Engineer: The target is an Rdx family protein from Natronosalvus: MTSLEIEYCHPCGFLDRALDVQAAVMRSFGGELESATLTVGDHGVFVVCVDDAVVFDVSEESFDVDEIVRAVRAEL

The starting nanobody, numbered sequentially along its chain, is: QVQLQESGGGLVQAGGSLRLSCAASGTDVSENINGWYRQAPGKEREFVATINWRGITDYADSVKGRFTISRDNAKNTVYLQMNSLKPEDTAVYYCAVLPNYGYGKDYWGQGTQVTVSS

A model of the two together, with the target as the first chain:
Amino acid sequence: MTSLEIEYCHPCGFLDRALDVQAAVMRSFGGELESATLTVGDHGVFVVCVDDAVVFDVSEESFDVDEIVRAVRAEL
Amino acid sequence: QVQLQESGGGLVQAGGSLRLSCAASGTDVSENINGWYRQAPGKEREFVATINWRGITDYADSVKGRFTISRDNAKNTVYLQMNSLKPEDTAVYYCAVLPNYGYGKDYWGQGTQVTVSS
């Protein structure tokens, strides 16, 4: 079974971004996921994982929710 | 079109100070998460500091106490004051405008070089 995790920097103010990503993924693929978890972090983190696969990391690429949703689909 | 222009980099001796500036156009820095990241040759880009729309800041442990992020909303500009610089702070420094909601886009500057000599 496949799990979504989003680790986000709460003091940075990334909560709404994390909620929107989770909603987009869950509306698209929720029936194919075992769980979706928001993990509170700090130090600028914003990382989206499907199991062990990193599908978005703010330190590596520009944020685009539609591309993240496509990358999640590719891992299912 | 959002554009970010960094300035203020240069060569400085260890223990010295520099102030980086990031002038933004096409977006308001006051409404976004503003950040500084850095990348040394052969390394991954790493987080340095953020300031959000409420003025709350966060720092990497390696710079906490030495670096200060701030912004001037009237000039639409974000700053990074870097004190007590060390050779390991040598990197290209990138400013970023990071909207806090899911349908915004991240914007990155082109980078400014900071070189700290021992």

Analyst: Every structure and binding effect here is a computer prediction, not a measurement.

Engineer: The first trial is N100R, in CDR3. The binder's N100 makes a backbone-to-backbone hydrogen bond with target R17. What does arginine do?

Analyst: The modelled interaction gets stronger, and this design becomes the current lead. R100 keeps the backbone bond, lies against target D16 and forms a salt bridge with it. Binder D58 also picks up target P11. The new charge pair probably explains the gain.

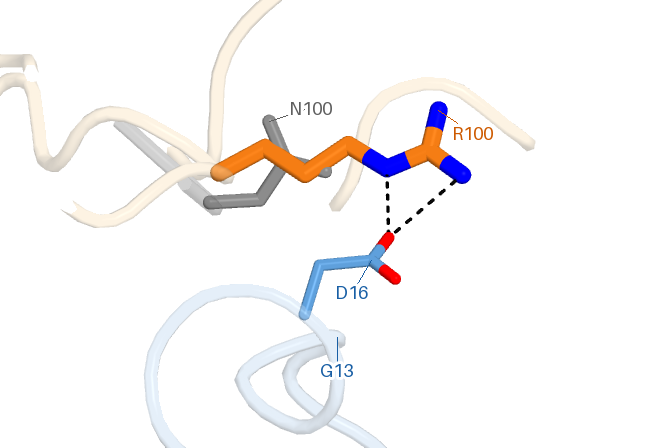
N100R, with the old side chain in gray, the new one in orange, and target G13 and D16 in blue. The close-ups each come from a single predicted structure, whose polar contacts are dashed; the discussion ignores those that don't recur across predictions.

Engineer: What about R100Y, putting an aromatic ring where the arginine meets target D16?

Analyst: It underperforms badly in silico, so R100 stays. No reliable binding arrangement emerges, which leaves no contacts to interpret, though tyrosine cannot supply the salt bridge.

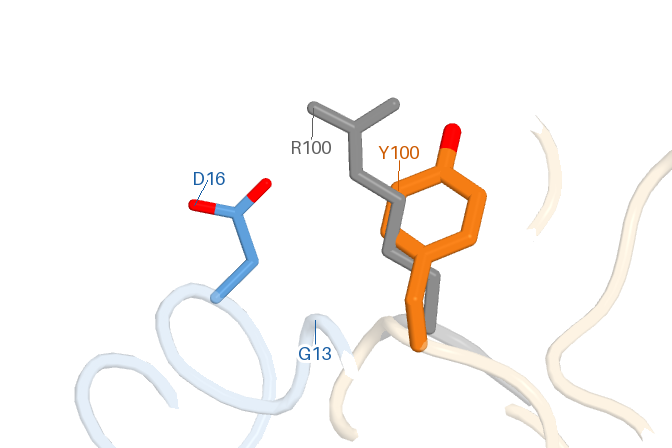
R100Y, shown with target G13 and D16.

Engineer: R54D reverses a charge in CDR2, where the binder's R54 has no consistent contact with the target. Does it matter?

Analyst: The edit is predicted to be helpful and joins the current lead. D54 has no lasting target contact either, but elsewhere binder K105 gains a salt bridge with target D64. The effect may be indirect, and the local contacts don't explain it.

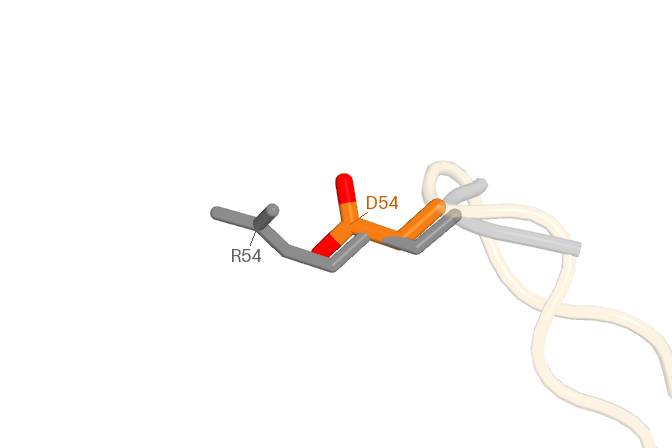
R54D, with no target residue near enough to draw.

Engineer: In CDR3, the backbone of G102 hydrogen-bonds to target D20. How does G102D fare?

Analyst: It is a far poorer predicted binder, and glycine is retained. D102 holds no stable contact with the target, and binder K105 loses its bridge to target D64. An acid near D20 may be repelled, or the loop may need glycine's backbone freedom.

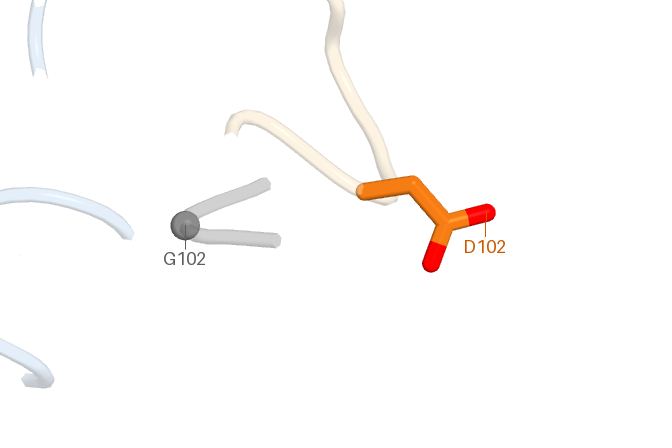
G102D, with the old binder laid onto the new pose and no target residue close enough to show.

Engineer: R100N restores the original asparagine, now alongside binder D54. The arginine it replaces pairs with target D16 and bonds to the backbone of target R17. What happens?

Analyst: The modelled interaction gets much weaker, so the current lead stands. The backbone bond survives, but the salt bridge goes, as does binder Y101's contact with D16. This suggests that arginine's advantage lies in holding the loop against that acid.

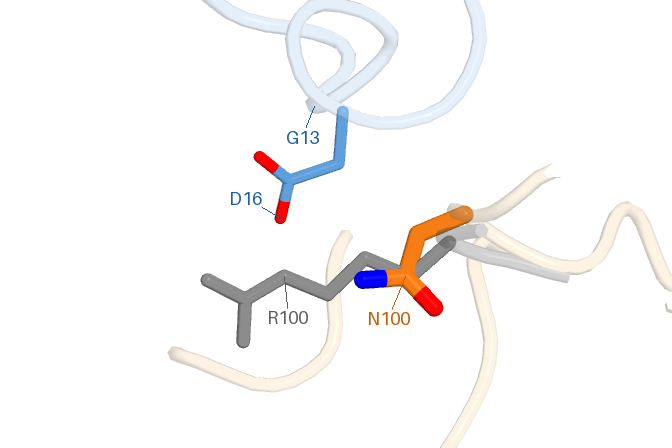
R100N, alongside target G13 and D16.

Engineer: And R100D, exchanging that same partner of target D16 for an aspartate?

Analyst: That is predicted to be very harmful and is dropped. D100 still bonds to the backbone of target R17, but it sets a negative charge beside D16. Binder Y101 loses target D16, and binder D58 loses target P11. Repulsion may contribute, although the missing positive charge is what tyrosine, asparagine and aspartate have in common.

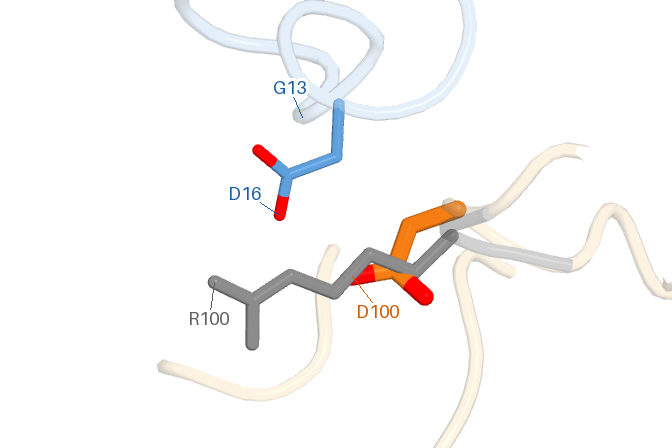
R100D, with target G13 and D16 in view.

Engineer: D106E lengthens a CDR3 acid by one carbon. D106 forms a salt bridge with target R17, rests against target S62 and F63, and hydrogen-bonds to the F63 backbone. How does glutamate compare?

Analyst: It underperforms in silico, and D106 remains. E106 only grazes F63 and has no bridge to R17. Binder K105 also loses target D64, while binder R45 gains a hydrogen bond to the backbone of target V58. The charge is unchanged, so the longer side chain probably misplaces the carboxylate.

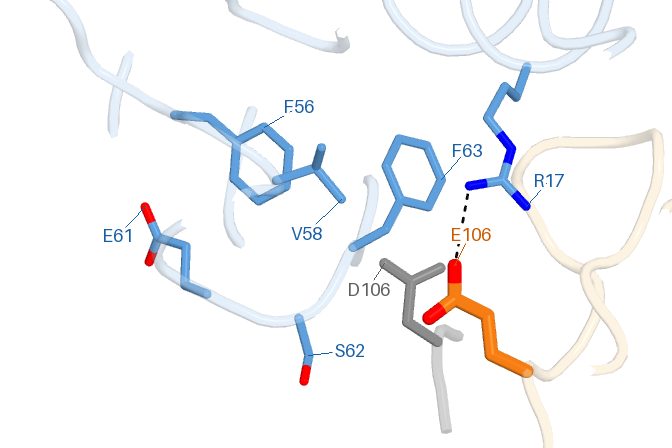
D106E among target R17, F56, V58, E61, S62 and F63.

Engineer: L98, also in CDR3, sits against target F14. What comes of L98K?

Analyst: The result is a poorer predicted binder, so leucine is kept. K98 still reaches F14, but binder I33 loses target C12. Lysine's carbon chain can lie along an aromatic ring, yet its charged tip is probably costly in this nonpolar patch.

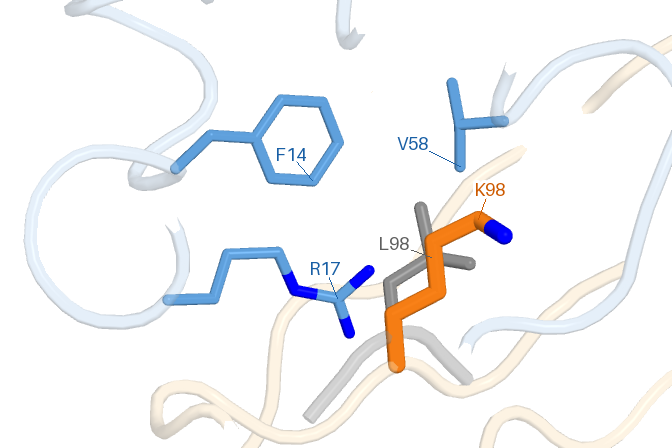
L98K, with target F14, R17 and V58.

Engineer: Its neighbour P99 hydrogen-bonds to target R17 through the backbone. What does P99S do?

Analyst: It outperforms the current lead in silico and is carried forward. S99 keeps that bond, while binder D106 loses its contact with target S62 and its hydrogen bond to the backbone of target F63. These contacts don't account for the gain. Possibly a small residue without proline's ring lets the loop settle more comfortably.

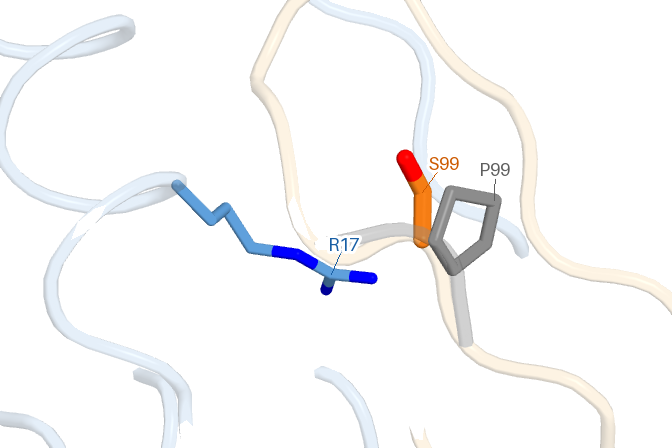
P99S beside target R17.

Engineer: In CDR2, D58 now touches target P11, C12 and H43, and hydrogen-bonds to H43. How about D58Y?

Analyst: The modelled interaction gets weaker, and the edit is set aside. Y58 spreads across target C9, P11, C12 and D42 and bonds to the H43 backbone. However, binder Y59 loses its backbone bond to H43, and binder I33 loses C12. The ring appears to gain surface at the expense of the polar arrangement around the histidine.

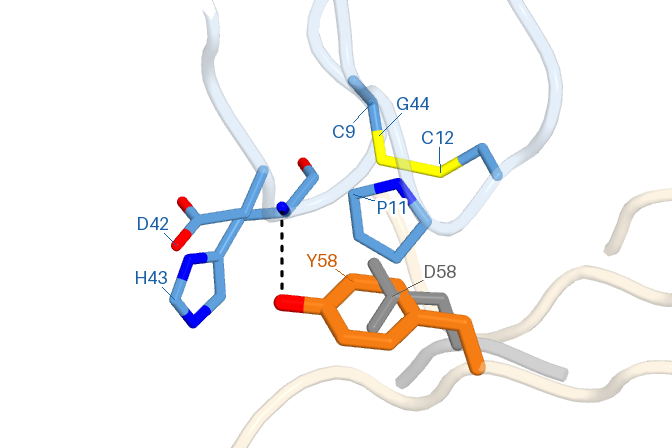
D58Y, with target C9, P11, C12, D42, H43 and G44.

Engineer: N52, in CDR2, only brushes target P11, C12 and G13. What is the effect of N52I?

Analyst: It is predicted to be strongly harmful, so N52 stays. The nanobody adopts a different pose, with I52 against target S28 and F29. A branched hydrophobic residue may fit the original site poorly or favor another patch. Light contact evidently doesn't guarantee that a position is free to change.

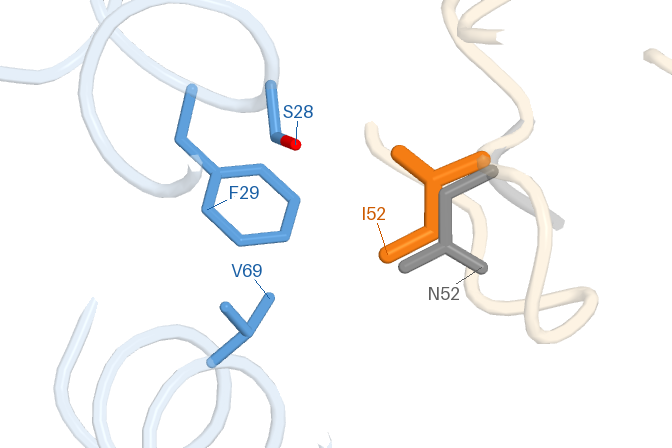
N52I, with the old binder laid onto the new pose and target S28, F29 and V69 drawn.

Engineer: T50F changes a CDR2 threonine that rests on target C12. How does that go?

Analyst: It underperforms by a wide margin in silico, and threonine is retained. F50 touches target F14 and G44 as well as C12, so the contacts alone don't explain the loss. The ring may be too bulky for the surrounding surfaces to seat well.

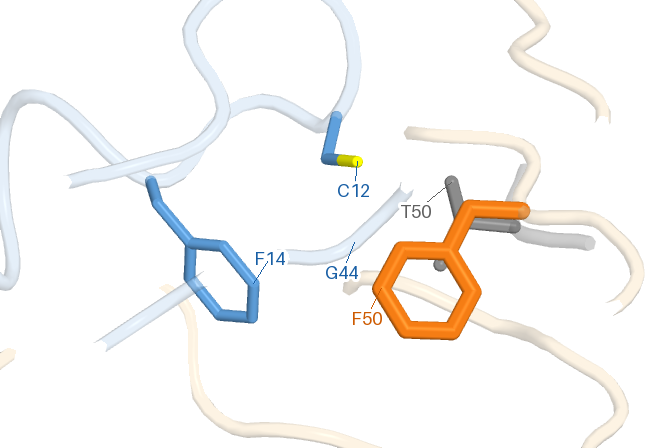
T50F, with target C12, F14 and G44.

Engineer: D58N swaps the binder's acid for an amide, where it touches target P11, C12 and H43 and hydrogen-bonds to the histidine. What follows?

Analyst: This is a poorer predicted binder, leaving the current lead unchanged. N58 keeps P11 and C12 but no longer engages H43. Since the size is nearly the same, the carboxylate is probably what suits the histidine.

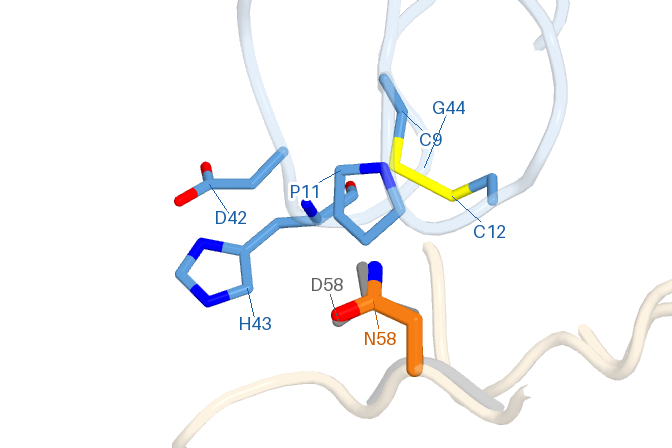
D58N among target C9, P11, C12, D42, H43 and G44.

Engineer: Next door in CDR2, Y59 bonds to target H43 through its backbone. What about Y59S?

Analyst: The edit is predicted to be harmless but brings no clear gain, so the current lead keeps Y59. S59 makes the same backbone bond, which suggests that the ring contributes little here.

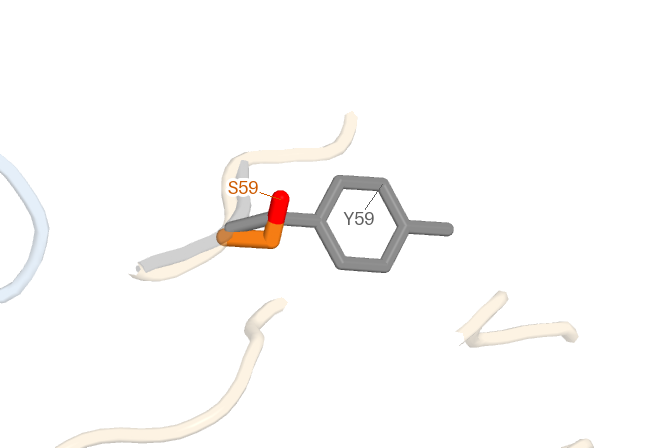
Y59S, with no target residue close enough to be drawn.

Engineer: S99L revisits the CDR3 position whose backbone bonds to target R17. How does leucine do?

Analyst: With leucine the modelled interaction gets weaker, and serine stays. The backbone bond persists, so the contacts offer no explanation. Simply removing proline seems insufficient, and serine's small size or polarity may be what sets it apart from both.

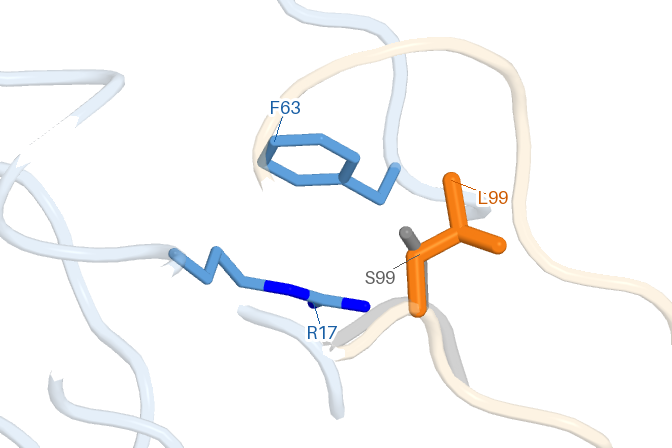
S99L, with target R17 and F63.

Engineer: D58F puts phenylalanine in place of the binder's aspartate, which lies against target P11 and C12 and bonds to H43. What is the result?

Analyst: It underperforms in silico and is not adopted. F58 contacts target C9, P11 and D42, but neither C12 nor H43. Binder Y59 and D61 both lose their hydrogen bonds to H43, and binder I33 loses C12. Tyrosine, asparagine and phenylalanine each disturb the bonding to that histidine, which is the likely common cause.

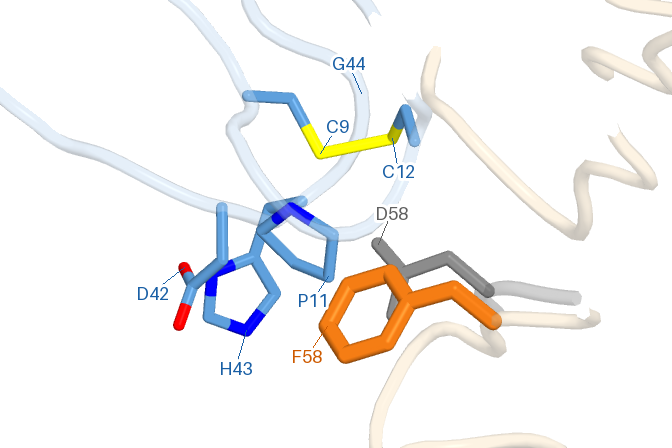
D58F, shown with target C9, P11, C12, D42, H43 and G44.

Engineer: Which design comes out best overall?

Analyst: R54D+P99S+N100R, a far better predicted binder than the starting nanobody, with a confidently modelled interface. Its sequence is: QVQLQESGGGLVQAGGSLRLSCAASGTDVSENINGWYRQAPGKEREFVATINWDGITDYADSVKGRFTISRDNAKNTVYLQMNSLKPEDTAVYYCAVLSRYGYGKDYWGQGTQVTVSS

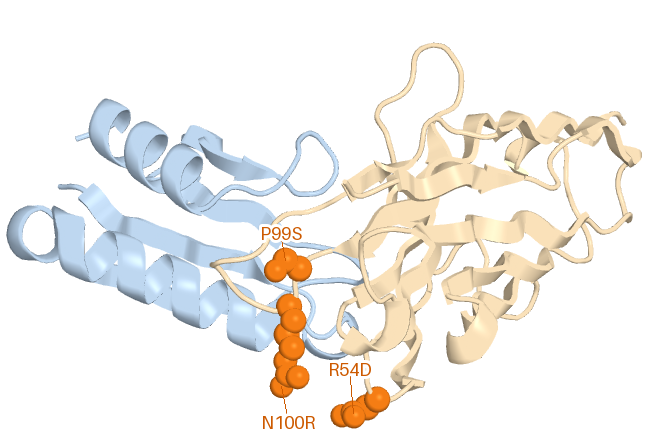
The whole final complex, with the target in pale blue, the binder in pale orange and the side chains that differ from the start as orange spheres.

Engineer: So what does this target want from a binder?

Analyst: The predictions favor a CDR3 with well-placed complementary charges: binder R100 for target D16, the short acid D106 for target R17, and K105 for target D64. Among these, they favor serine at binder position 99 and glycine at 102, whose backbones bond to target R17 and D20 respectively.

In CDR2, they favor D58, which holds target H43 together with binder D61 and the backbone of binder position 59, where serine does about as well as tyrosine. Aspartate is preferred to arginine at 54, for unclear reasons. Binder I33, F47, T50, W53 and L98 cover the target's C12 to F14 stretch with uncharged side chains.

On the binder, the predictions argue against losing the positive charge at 100, adding an acid at 102, lengthening the acid at 106 or putting lysine at 98. They also disfavor neutralizing D58, isoleucine at 52, leucine at 99, and the aromatic rings tried at 50 and 58, even where a ring reaches more of the target.